Shaping a minibinder against an actinomycete Rieske subunit

A proline in a surface loop marks the site considered here on the Rieske iron-sulfur subunit of the cytochrome bc1 complex from Actinomycetes. Facing it is a helical minibinder of 71 residues. Every statement about binding rests on a predicted interface, so structures and outcomes alike are computed rather than measured.

Target sequence: MTDPPGIPRRTVLGCAAACALAASAGCSAGRAEDPAPFTAAATDIPVGGGVVYAERSTIITQPNPGEFQAFSTACPHQGCAVTEIRDGQLVCPCHGSRFRLADGSVERGPARDALSRRAIQVSGTDLRIT

Starting binder, the first baseline: QPLTIETIYKEAKKYFEKNKKKYKDKKKLFKKMLKYNLKYFKKKGYDTKGFNDEDIYKLLEMAIKYLIENQ

The predicted pose of the binder on its target:
């Protein structure tokens, strides 16, 4: 009964241990814990699409061949997790917000802010997300 | 010179743009592109550190399919 590795359950307590989790880090199911770094394979990321790494609270996209982006799954509307990639868009199932693969910008509300980015580094075929 | 995923795409795109009008049959174009580009990287002596042959094949296949489908 182990949690999926690479998704720390430490709230964004890294923002402040005394911070009321319900206030800032207590954002919804997508809780604002700092996700642990991890490595993904570039060969797993479809061109013009992406992969949701739910256990890592991260989406990796390849909007154009050889171009990789990483985003938090936390939907900025009410903190639901973006769990779907459909019709070339990142989809939050809670209220139907949609975001662009290339930069996480809002394509359809009710979300009003882009998805947060995660740093991504390419080395050979390894994608390192931090 | 190090091989990168970006280089794989750039060379596939270069070949595609040069040759796309020669082949009406997309399957034939795909096979020609794959064969040419696999040879190209070996011939040019790229440093393939961080890539095995299977990875290069998969990346090239994805890039070529994308190029053909989005013309």
């Amino acid at each position: 009964m182990t949690d999926p590795p690479g998704i720390p359950r430490r709230t964004v307590l890294g923002c402040a241990a005394a911070c009321a989790l319900a206030a800032s880090a207590g954002c919804s199911a997508g809780r604002a814990e700092d996700p642990a770094p991890f490595t993904a394979a570039a060969t797993d990321i479809p061109v013009g699409g992406g992969v949701v790494y739910a256990e890592r609270s991260t989406i990796i996209t390849q909007p154009n061949p050889g171009e990789f982006q990483a985003f938090s799954t936390a939907c900025p509307h009410q903190g639901c997790a973006v769990t779907e990639i459909r019709d070339g868009q990142l989809v939050c199932p809670c209220h139907g917000s949609r975001f662009r693969l290339a930069d996480g910008s809002v394509e359809r509300g009710p979300a009003r802010d882009a998805l947060s980015r995660r740093a991504i580094q390419v080395s050979g075929t390894d994608l390192r997300i931090t | 010179q190090p091989l990168t995923i970006e280089t794989i795409y750039k060379e596939a795109k270069k070949y595609f743009e040069k040759n796309k009008k020669k082949y009406k049959d997309k399957k034939k174009l795909f096979k020609k592109m794959l064969k040419y580009n696999l040879k190209y990287f070996k011939k040019k002596g790229y440093d393939t550190k961080g890539f095995n042959d299977e990875d290069i094949y998969k990346l090239l296949e994805m890039a070529i399919k994308y190029l053909i489908e989005n013309q």

What happens when the binder takes Ile5Phe, Phe51Ile and Met62Phe, given that Ile5 rests on the target's Phe68, Phe51 on its Gly124 and Thr125, and Met62 on its Thr43? Predicted affinity falls sharply. No reliable bound arrangement emerges, perhaps because separate parts of the interface change shape at once.

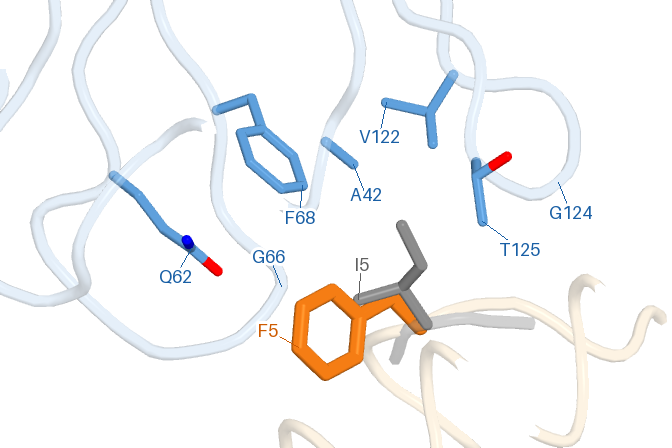
Ile5Phe is shown with the old side chain gray, the new one orange, and target residues, including Gly66 and Phe68, blue. Each close-up shows one of several predicted models, with close polar atoms joined by dashes; the discussion ignores those that don't recur across predictions.

How do Ile5Leu, Phe51Glu and Tyr66Phe fare, replacing side chains that meet target Phe68, Gly124 and Thr125, and Val47 and Pro65, respectively? They bring a steep fall in predicted affinity. The binder cannot be placed with confidence. A charge where a ring used to pack may be costly, though that edit is not isolated.

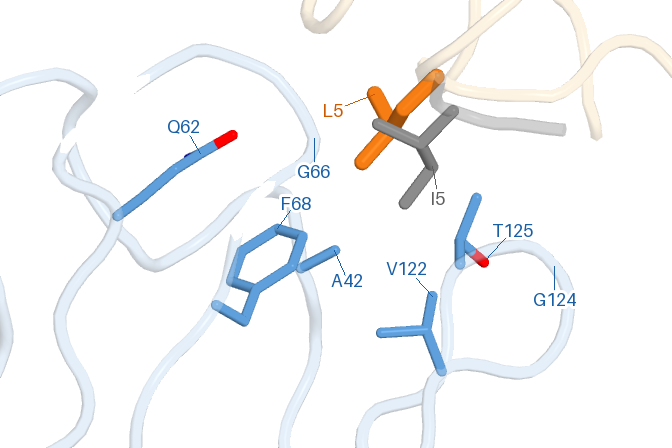
Ile5Leu appears with target Phe68, Gly66 and Thr125.

What follows from Tyr9Met, Lys58Gln and Tyr66Val, where both tyrosines touch target Pro65, Tyr66 also meets target Val47, and Lys58 leans on target Thr43? Predicted affinity falls. Met9 keeps Pro65 and Gln58 adds a hydrogen bond to Thr43, but Val66 reaches only Val47 and binder Asp55 loses Thr43. Aromatic rings often stack well on proline, so removing them may outweigh the new bond.

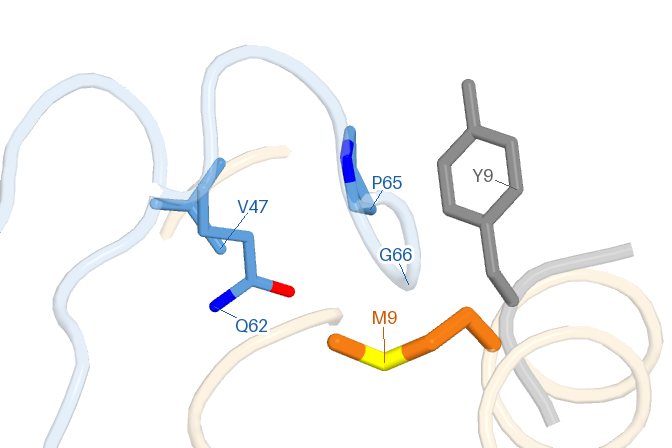
Tyr9Met is drawn beside target Val47, Pro65 and Gly66.

What do Gly50Ala and Phe51Arg do in the binder's loop, where Gly50 grazes target Gly124 and Thr125 and Phe51 lies against them? Predicted affinity falls a long way, and the modelled complex is uncertain. Arginine may be a poor substitute for a nonpolar ring, or alanine may restrict the loop's backbone.

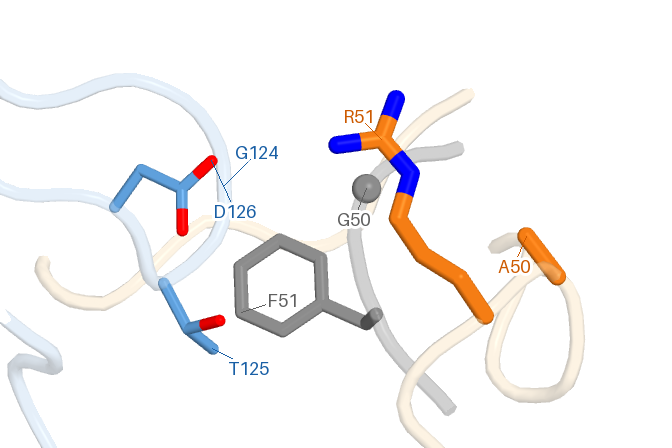
Phe51Arg and Gly50Ala are overlaid on the baseline pose near target Gly124, Thr125 and Asp126.

How does the binder respond to Phe51Tyr, facing target Gly124 and Thr125, with Lys58Glu and Leu59Val, whose original side chains sit against target Thr43? The fall in predicted affinity is large. There is no dependable pose to interpret, though charge reversal and shorter side chains could disturb the fit around Thr43.

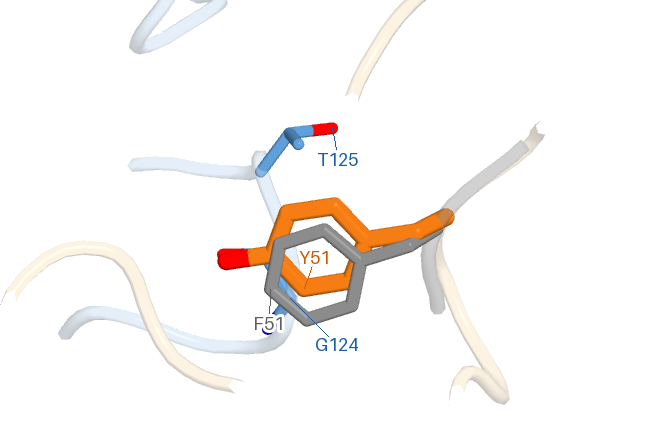
Phe51Tyr is seen with target Gly124 and Thr125.

What about Lys49Ser, at a loop position with no lasting target contact, and Tyr66Trp, where the tyrosine covers target Val47 and Pro65? Predicted affinity rises sharply, and both edits enter the baseline. Trp66 keeps the same partners, while Ser49 has none. The larger ring probably covers this nonpolar patch more fully, although the trial does not separate the edits.

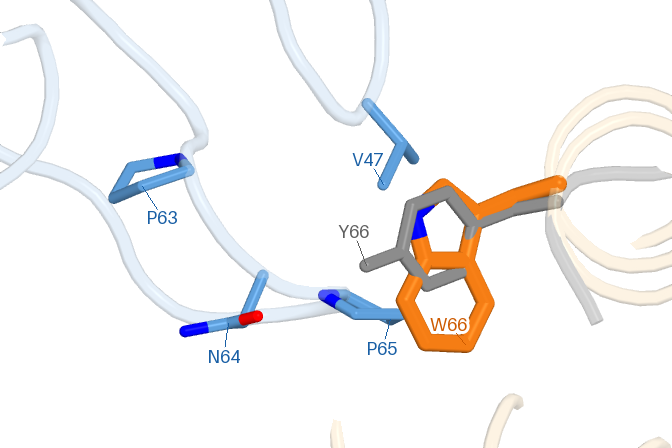
Tyr66Trp is pictured with target Val47, Pro63, Asn64 and Pro65.

Do Glu6Gln, Glu17Leu and Lys28Glu matter, when none of the old residues steadily touches the target? Together they make predicted affinity fall. Gln6 gains a hydrogen bond to the backbone of target Gly66 and the others stay clear, so the contacts do not explain the loss.

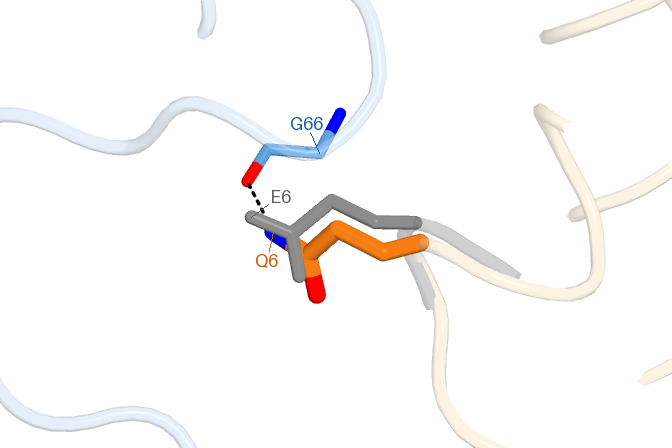
Glu6Gln is shown beside target Gly66.

What if Glu6Gln comes with Asn52Ser instead, again replacing residues without a regular target partner? Here too predicted affinity falls. Gln6 only brushes target Gly66 and Ser52 makes no lasting contact. A change in the loop's preferred shape is possible, but the contacts offer no clear cause.

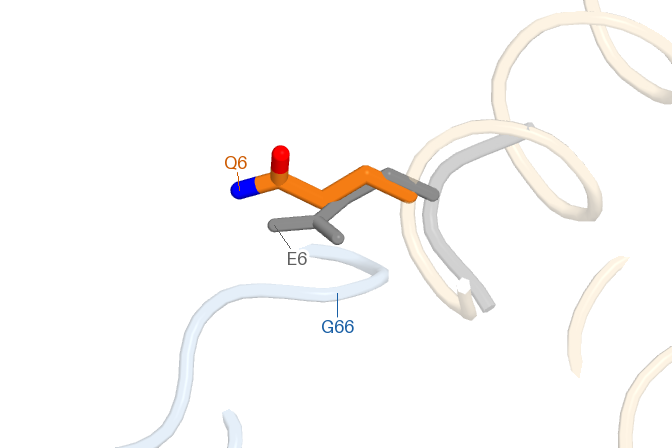
Glu6Gln appears near target Gly66, with the old binder overlaid on the new pose.

Where do Tyr9Phe, Gly50Asn and Phe51Ile lead, with Tyr9 now against target Pro65 and Gly66, and Gly50 skimming the target's Gly124 and Thr125 while Phe51 rests on them? They lead to a fall in predicted affinity. Phe9 and Asn50 preserve their contacts and binder Ile5 gains Thr125, but Ile51 loses Gly124. A branched side chain may cover a glycine's backbone less well than a flat ring.

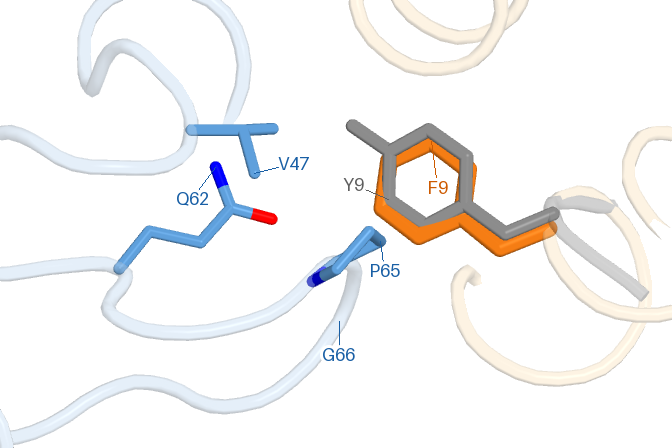
Tyr9Phe is drawn with target Val47, Pro65 and Gly66.

What comes of Asn52Ser with Glu61Lys, at positions lacking any persistent target contact? Predicted affinity falls steeply. Neither new residue engages the target, leaving the result unexplained by contacts. Charge reversal on the fourth helix might affect the fold or longer-range electrostatics.

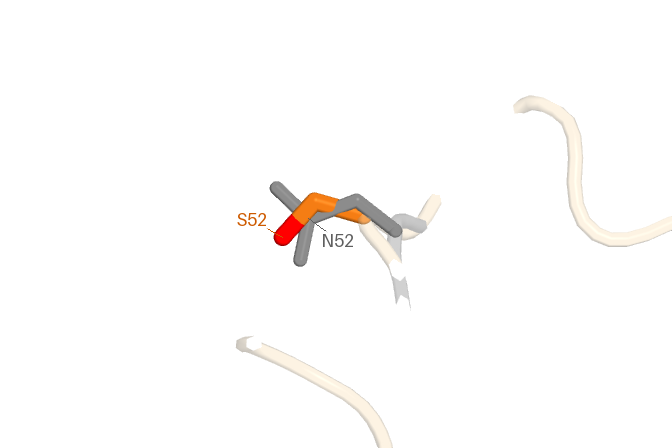
Asn52Ser is shown with no target residue near enough to draw.

How do Glu6Lys, Tyr9Arg and Asp55Glu play out, when Glu6 has no steady partner, Tyr9 meets target Pro65 and Gly66, and Asp55 touches target Thr43 and hydrogen-bonds to target Thr125? A large fall in predicted affinity follows, with no trustworthy placement of the binder. Losing the ring, adding positive charge to the first helix or lengthening the hydrogen-bonding side chain could each contribute.

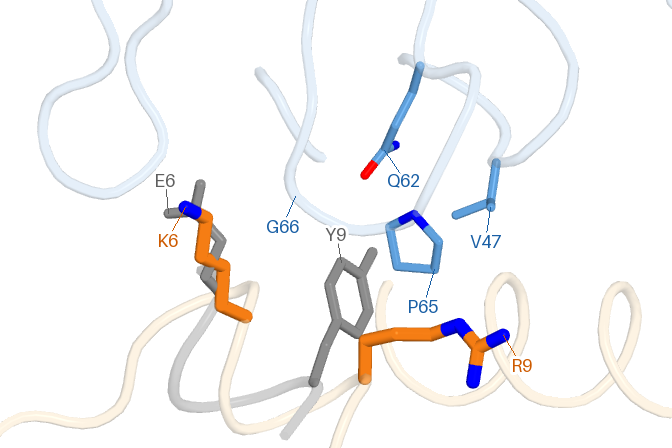
Tyr9Arg and Glu6Lys appear with target Gln62, Pro65 and Gly66.

What is the effect of Tyr9Phe, Met62Tyr and Trp66Phe, whose predecessors contact target Pro65 and Gly66, Thr43, and Val47 and Pro65, respectively? Predicted affinity falls far below the baseline. Yet both phenylalanines retain those partners, and Tyr62 hydrogen-bonds to the Thr43 backbone while reaching target Ile45, Pro46 and Val47. The smaller ring at binder position 66 may cost more than these contacts repay, or Tyr62 may crowd the interface.

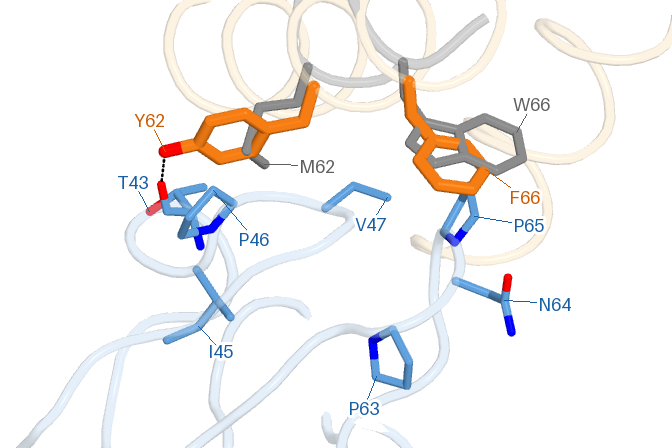
Met62Tyr and Trp66Phe are seen with target Thr43, Ile45, Pro46, Val47 and Pro65.

What happens with Glu6Gln, Ala12Val and Ala63Ile, all at helical positions without a consistent target contact? Predicted affinity rises, and all three edits join the baseline. Gln6 and binder Ile5 settle against target Gly66, Ile63 grazes target Pro65, and binder Gly50 forms a backbone-to-backbone hydrogen bond with target Thr125. Val12 stays off the interface. Since Glu6Gln also appears in two losing trials, the larger nonpolar side chains may be helping by adjusting how the helices pack.

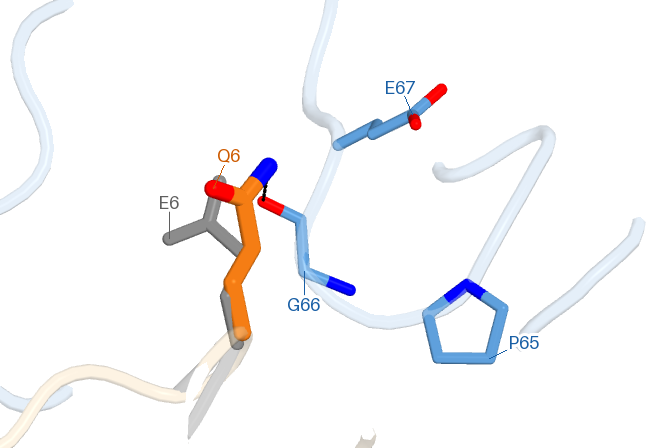
Glu6Gln is pictured with target Pro65, Gly66 and Glu67.

How does this baseline take Phe51Thr and Lys58Tyr, replacing the ring on target Gly124 and Thr125 and the lysine on target Thr43? Predicted affinity falls heavily, and no convincing complex is modelled. Threonine may be too small to stand in for the ring, and tyrosine may fit poorly where a flexible chain lay.

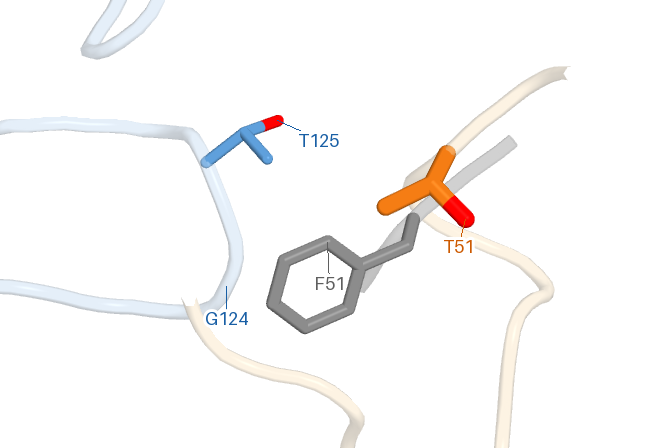
Phe51Thr is drawn beside target Gly124 and Thr125.

What of Ile5Arg, Asp55Met and Lys58Thr, where Ile5 contacts target Gly66 and Phe68, Asp55 hydrogen-bonds to target Thr125, and Lys58 meets target Thr43? The result is a sharp fall in predicted affinity, with the binder's position unresolved. Plausibly, arginine brings charge into a nonpolar contact while methionine gives up the aspartate's hydrogen bond.

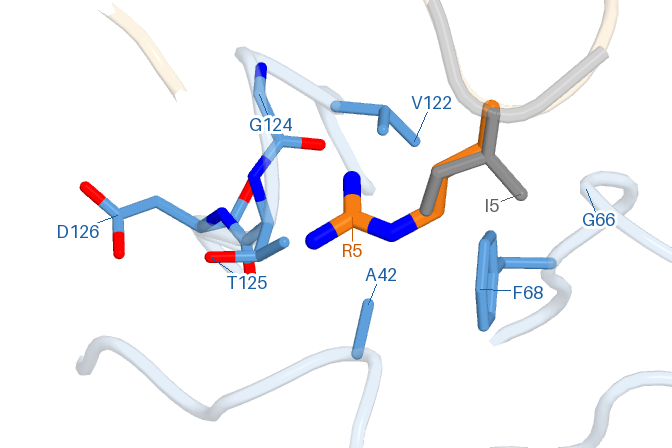
Ile5Arg is overlaid on the baseline pose near target Gly66, Phe68 and Thr125.

What do Tyr9Pro and Phe51Tyr bring, in place of the rings on target Pro65 and on target Gly124 and Thr125? Predicted affinity falls greatly. Pro9 still touches Pro65, but Tyr51 keeps only Thr125, binder Gln6 leaves target Gly66, and binder Gly50 loses its backbone hydrogen bond. Proline may distort the first helix, and the added hydroxyl may displace the loop.

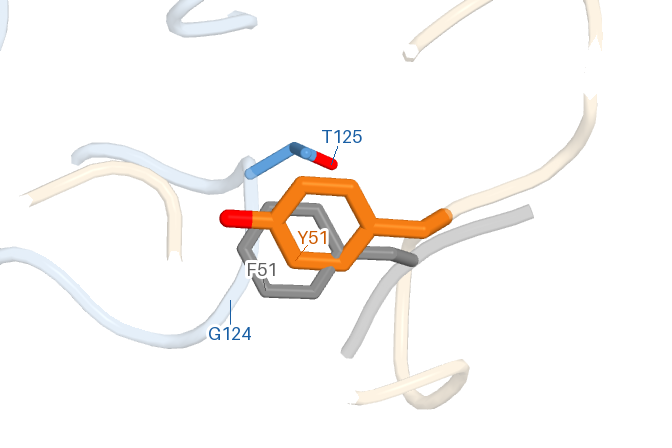
Phe51Tyr appears next to target Gly124 and Thr125.

The best design overall carries Glu6Gln, Ala12Val, Lys49Ser, Ala63Ile and Tyr66Trp, and its predicted affinity is far above that of the start.

Final sequence: QPLTIQTIYKEVKKYFEKNKKKYKDKKKLFKKMLKYNLKYFKKKGYDTSGFNDEDIYKLLEMIIKWLIENQ

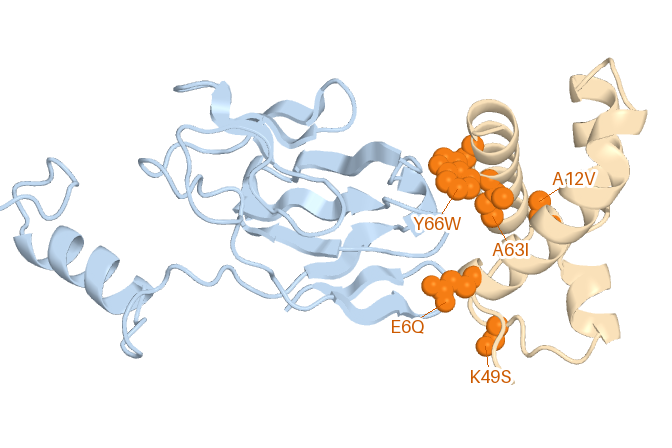
The whole final complex shows the target in pale blue and the binder in pale orange, with side chains that differ from the start as orange spheres.

The predictions favor a binder that covers the target's Val47 and Pro65 with a large aromatic ring, Trp66, while Tyr9 also meets the proline. They favor nonpolar Ile5 against target Phe68 and Gly66, and Phe51 against target Gly124 and Thr125, with binder Asp55 and the Gly50 backbone hydrogen-bonding to that threonine. Target Thr43 is met by the aliphatic parts of binder Lys58, Leu59 and Met62, and bulkier nonpolar residues at binder positions 12 and 63 may support the fit.

Because edits always come in groups, the cautions are inferences. Every trial replacing Phe51 lowers predicted affinity, as do those that shrink the side chain at binder position 66, put new charges at packing positions, reverse the charge of Glu61 or place proline in the first helix. An added hydrogen bond or a wider spread of contacts does not by itself ensure that predicted affinity rises.